The target is an EthD domain-containing protein: MSNDGPCLAFEVYRWAGTTSEEFRTHYKDVHAQIGKKIPGLVWYESFMNKDAQEGWPVIGGAPKPDAIVVMMFDSEESKQNVAQSAAWDEAAEDDIGFCSHFEIFEVERFTWIPESSLRQPYGEEVASLS

The starting minibinder is: MKTRKEIVKEIQELGKELYFDNIGKEIDKEKVKEVIELKEILLKIVKFSDSNKRLINKNIKFLKELLK

Here is the predicted structure of the unmutated complex.
Amino acid sequence: MSNDGPCLAFEVYRWAGTTSEEFRTHYKDVHAQIGKKIPGLVWYESFMNKDAQEGWPVIGGAPKPDAIVVMMFDSEESKQNVAQSAAWDEAAEDDIGFCSHFEIFEVERFTWIPESSLRQPYGEEVASLS
Amino acid sequence: MKTRKEIVKEIQELGKELYFDNIGKEIDKEKVKEVIELKEILLKIVKFSDSNKRLINKNIKFLKELLK
Repeated sequence: MSNDGPCLAFEVYRWAGTTSEEFRTHYKDVHAQIGKKIPGLVWYESFMNKDAQEGWPVIGGAPKPDAIVVMMFDSEESKQNVAQSAAWDEAAEDDIGFCSHFEIFEVERFTWIPESSLRQPYGEEVASLS
Repeated sequence: MKTRKEIVKEIQELGKELYFDNIGKEIDKEKVKEVIELKEILLKIVKFSDSNKRLINKNIKFLKELLK
């Protein structure tokens, strides 16, 4: 749990008429590169929805986001000031072409199984190394 | 006169209203017209990347089809 800092999570939704492939490609090639410039980030990951439905709007239920994004900051001050940064403003302008809406909320991260460089199921690595 | 930052915020609010708050309802064509107008203004005053210009223009064309 060392180095855990304040965290924000985002649920991100594309504009109708933007395909899920266009959304993922633009996010990876352009939007994430802007987001990396936000001051105070120590950790920033995005999870693209691989099952995103094409078309608009999703009828008959709550929409699923096109991406889940998590950002961890080095301090509460950096997190509280995120919307005052030039990088945030640039990201908001970049949204105009591909992101119709996002929800933002504070989260607390719990790591139940840390990532291993061996990329093996947990427990198998520990047994083999003893 | 609205600033570019105010225009961006207004588009984001309209996006939420059109796509998220009103899922399953008829599209509010007046709000669609407003989004189109605001995006066209931004294209005139903000220097977007070529990739983003293409996506914005594609979205404007899509939104205009909704008005037909």

All structures here, and each verdict on whether a swap helps, harms or preserves binding, are computed rather than measured.

Weaker or stronger: the binder with Q to D at position 12 and K to W at position 39? Neither, by prediction, so the starting design remains the parent. In helix 2, W39 keeps the lysine's contacts with target W15 and I96, including a hydrogen bond to the I96 backbone. In helix 1, position 12 only grazes the target before and after.

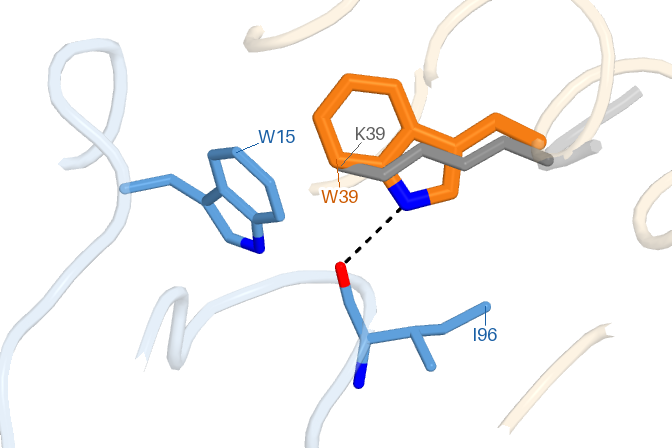
K to W at position 39, with the old side chain gray, the new one orange, and target W15 and I96 blue. Each close-up shows one of several predicted models, with close polar atoms joined by dashes; a bond that most other predictions lack is treated as absent in the text.

Does N to Y at position 52 leave binding unchanged? No, predicted binding goes down, and the parent stays. In helix 3, N52 hydrogen-bonds to both the side chain and backbone of target D94. Tyrosine reaches target G97 but gives up the side-chain bond, while binder L55 loses target H26, suggesting that the ring is too bulky here.

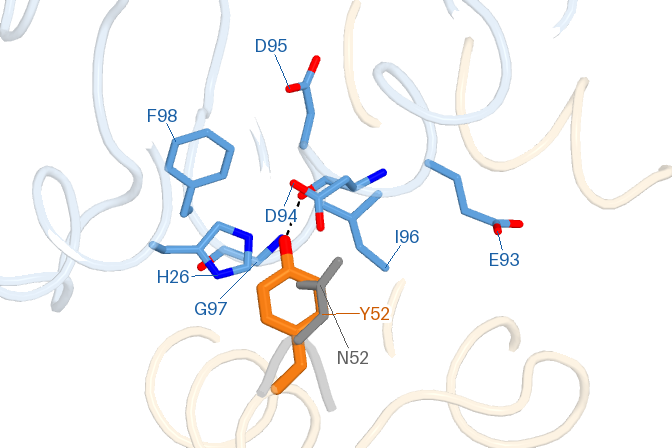
N to Y at position 52, beside target H26 and E93 through F98.

Can I order L to F at position 63 without worrying about losing binding? By prediction, yes: binding should improve, and this mutant becomes the parent. The helix 3 leucine only brushes target W56, whereas phenylalanine rests against W15, A16 and W56. The larger ring probably fills hydrophobic space by the two tryptophans.

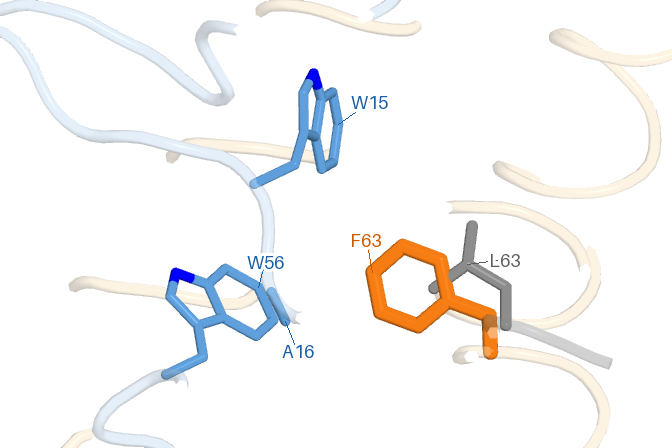
L to F at position 63, beside target W15, A16 and W56.

Does the mutant with I to F at position 23 and L to A at position 42 lose affinity for the target? No, it gains predicted affinity, and both swaps join the parent. In helix 1, position 23 keeps target P63 and trades G60 for G61. In helix 2, alanine still meets target I96 with less bulk. Either swap, or both, could account for the gain.

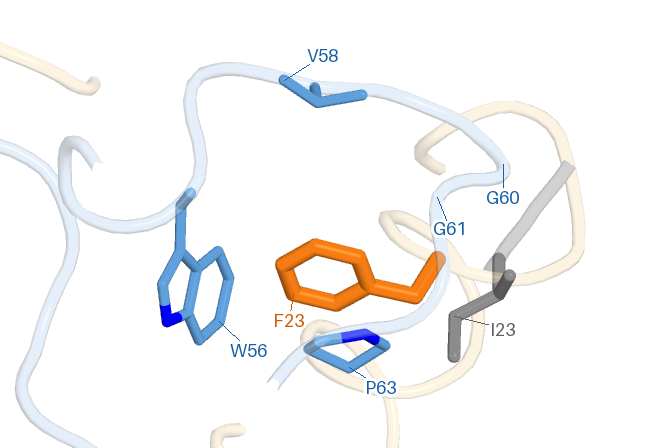
I to F at position 23, beside target W56, V58, G60, G61 and P63.

Does the mutant with R to K at position 4 and I to T at position 56 weaken or strengthen association with the target? It weakens the modelled association greatly, and the parent stays. In the parent, R4 in helix 1 forms a salt bridge with target E93, and I56 in helix 3 lies against target I96 and G97. The mutant cannot be placed reliably on the target, and this pair alone cannot show which swap is responsible.

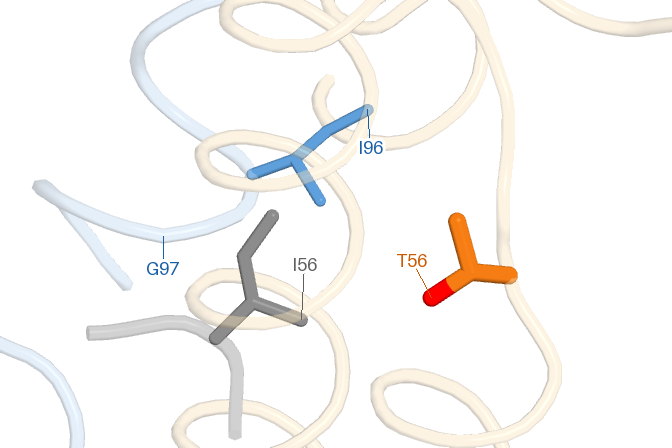
I to T at position 56, overlaid on the parent's pose beside target I96 and G97.

Weaker or stronger: the binder with only I to T at position 56? Far weaker, by prediction, so the swap is dropped. Again no trustworthy bound arrangement emerges, making this swap sufficient for the loss. Smaller and more polar, threonine probably cannot replace isoleucine's nonpolar fit against target I96 and G97.

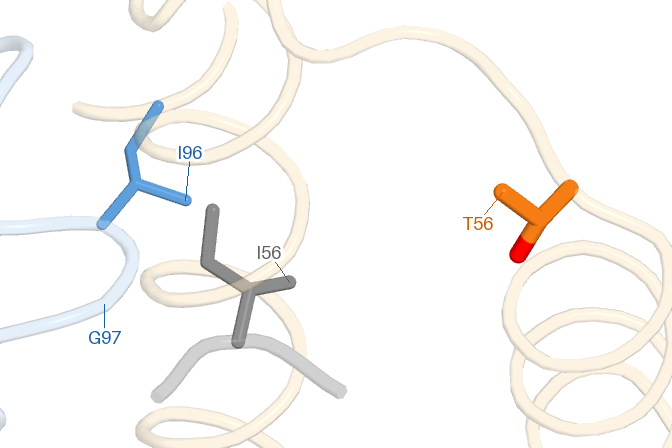
I to T at position 56 alone, overlaid on the parent's pose beside target I96 and G97.

Does R to K at position 4 alone leave binding unchanged? Yes, predicted binding is about the same, and the parent keeps R4. Lysine loses the salt bridge and only skims target E93, so that charge pair appears dispensable.

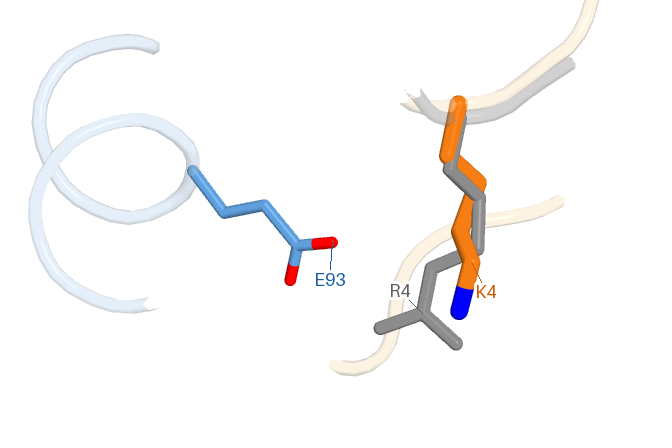
R to K at position 4, beside target E93.

Can I order L to F at position 18 with A to D at position 42 without risking binding? No, binding is expected to drop, and neither swap is kept. Position 18 in helix 1 contacts target W56 either way, but D42 nearly loses alanine's contact with target I96. A charge beside that hydrophobic residue is a plausible cause, though neither swap is tested alone.

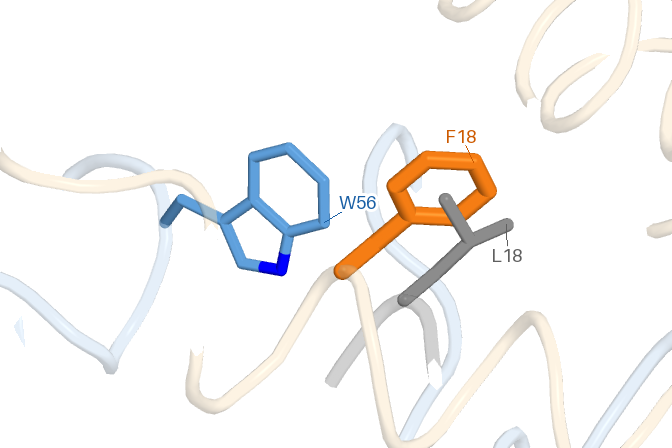
L to F at position 18, beside target W56.

Does the mutant with Y to F at position 19 and N to S at position 52 lose affinity? No, computed affinity is preserved, and the parent stays. In helix 1, F19 retains target Y13, W56 and H101 and adds P63, so the hydroxyl seems unnecessary. S52 sheds several contacts but keeps the hydrogen bond to the target D94 side chain. Tyrosine at 52 loses that bond, which hints that it matters.

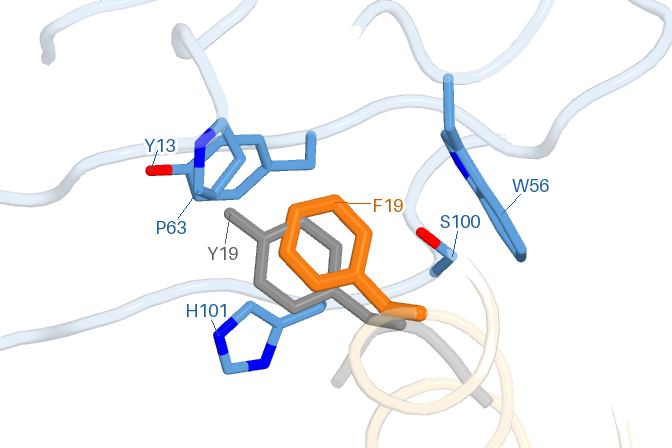
Y to F at position 19, beside target Y13, W56, P63, S100 and H101.

Does V to Q at position 35 weaken or strengthen the association? It weakens it in the prediction, so valine stays. Both side chains reach from helix 2 to target W15, and no lost contact explains the drop. A polar amide may simply suit the tryptophan ring less well than compact, nonpolar valine.

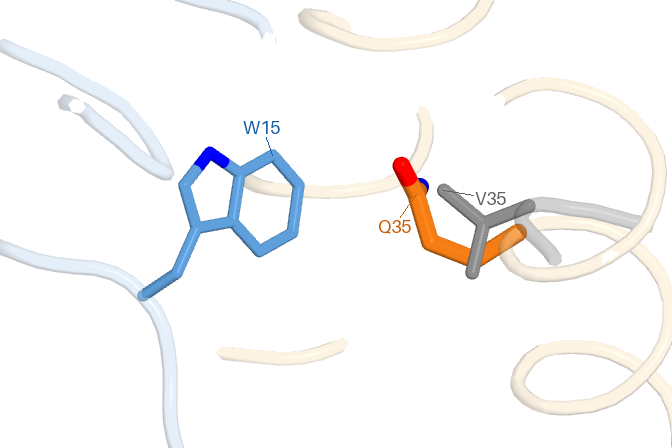
V to Q at position 35, beside target W15.

Weaker or stronger: the binder with S to R at position 49? Weaker, as modelled, and the parent stands. This loop serine hardly reaches target H26 and V30. Arginine settles against V30, but binder S51 loses its hydrogen bond to target H26, and binder N52 loses packing with target D94 and a bond to the G97 backbone. The long side chain may unsettle the start of helix 3.

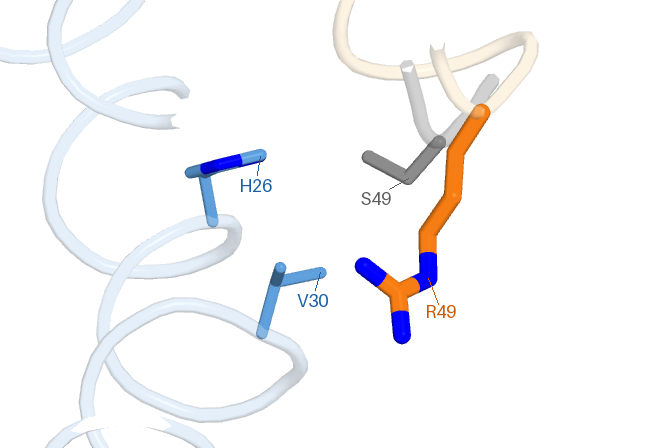
S to R at position 49, beside target H26 and V30.

Does F to Y at position 20 leave binding unchanged? Yes, it is essentially unchanged by prediction, and F20 stays. Either ring in helix 1 leans on target H101, and the added hydroxyl finds no new partner.

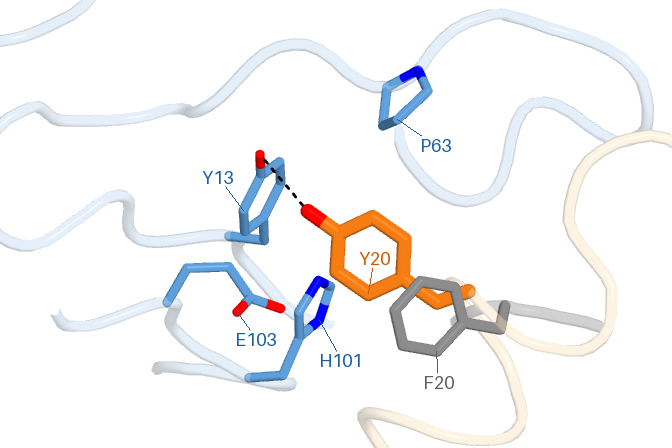
F to Y at position 20, beside target Y13, P63, H101 and E103.

Can I order G to A at position 15 without worrying about losing binding? Yes, binding is predicted to hold steady, though the parent keeps glycine. The added methyl in helix 1 turns glancing approaches to target W15 and S100 into fuller contacts. There seems to be room for it, but it brings no clear benefit.

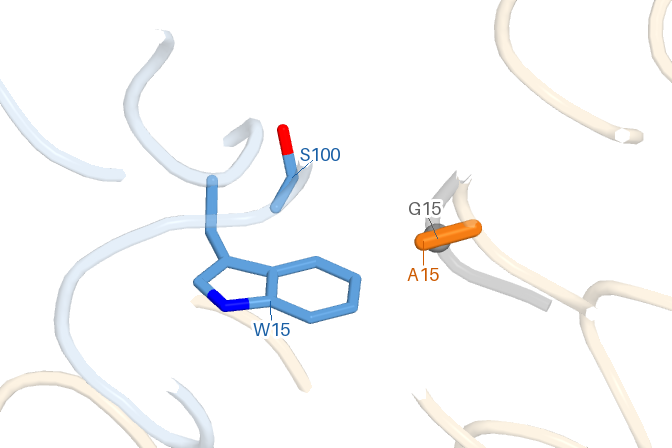
G to A at binder position 15, beside target W15 and S100.

Does the mutant with F to H at position 23 and F to T at position 62 lose affinity? No, predicted affinity is preserved, and the parent is retained. H23 gives up target G61 and P63 and only brushes G60, while T62 in helix 3 keeps target A16 and G17. Neither phenylalanine appears essential, at least when they are replaced together.

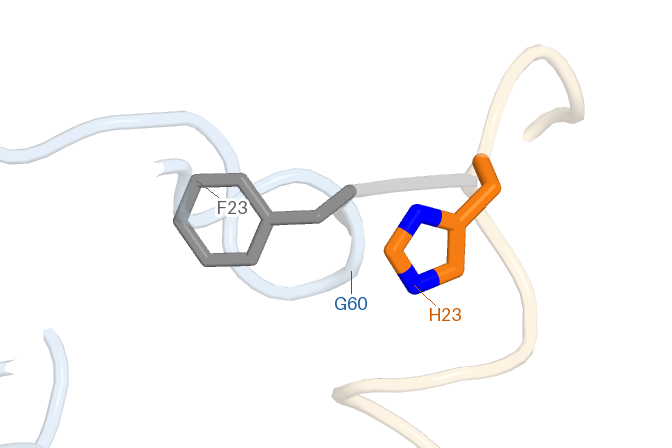
F to H at position 23 near target G60, with the parent overlaid on the mutant's pose.

Does I to V at position 11 weaken or strengthen the association? It does neither in the model, so I11 stays. Although one carbon smaller, valine still reaches target W15 and I96 from helix 1, which probably explains the tolerance.

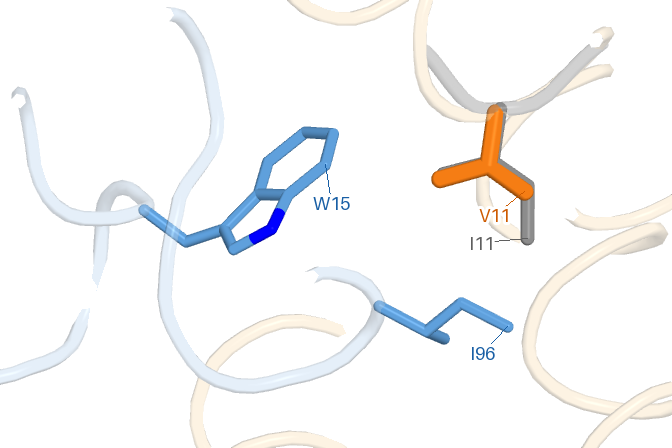
I to V at position 11, beside target W15 and I96.

Weaker or stronger: the binder with F to L at position 48? Neither, by prediction, and the parent stands. This loop position largely loses its contact with target I96, but binder K39 and V46 now meet that residue and may compensate.

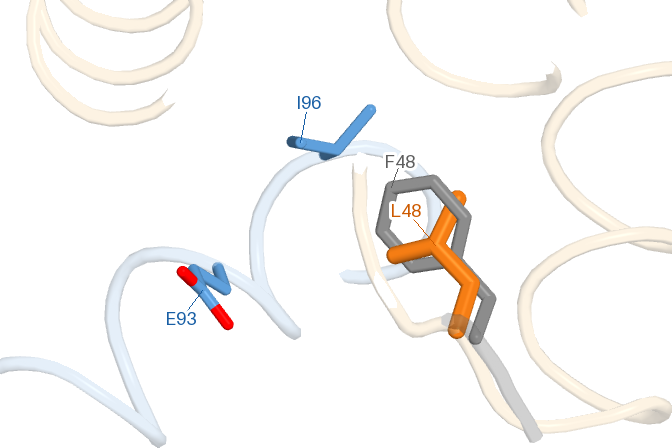
F to L at position 48, beside target E93 and I96.

The best design carries L to F at position 63, I to F at position 23 and L to A at position 42, and is predicted to bind far better than the start: MKTRKEIVKEIQELGKELYFDNFGKEIDKEKVKEVIELKEIALKIVKFSDSNKRLINKNIKFFKELLK

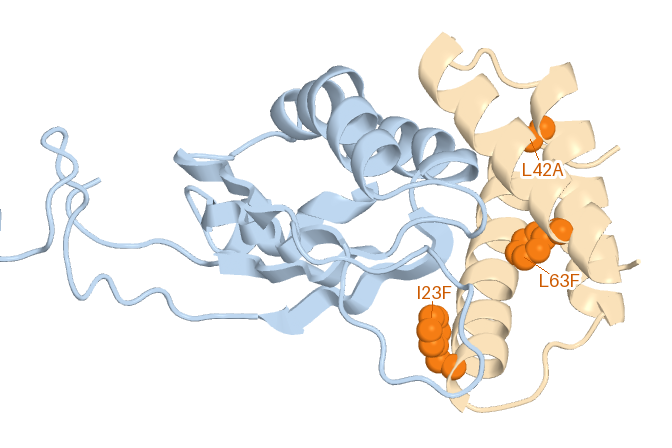
The final complex, with the target pale blue, the binder pale orange, and the changed side chains F23, A42 and F63 as orange spheres.

The predictions favor a binder that covers target W15, W56 and I96 with nonpolar side chains. On the binder, that means isoleucine at 56 against target I96 and G97, phenylalanine at 63 by the two tryptophans, and valine at 35 against target W15. Binder F23 and A42 are favored as a pair, with their separate contributions unresolved. Position 52 appears to suit a small polar residue that can hydrogen-bond to target D94. Conservative swaps are tolerated at binder positions 4, 11, 15, 19, 20 and 48.

The predictions disfavor threonine at 56 most strongly, and also glutamine at 35, tyrosine at 52, arginine at 49, and aspartate at 42 paired with phenylalanine at 18. Together they suggest avoiding polar replacements for the nonpolar residues facing target W15 and I96, and avoiding extra bulk near the start of the binder's helix 3.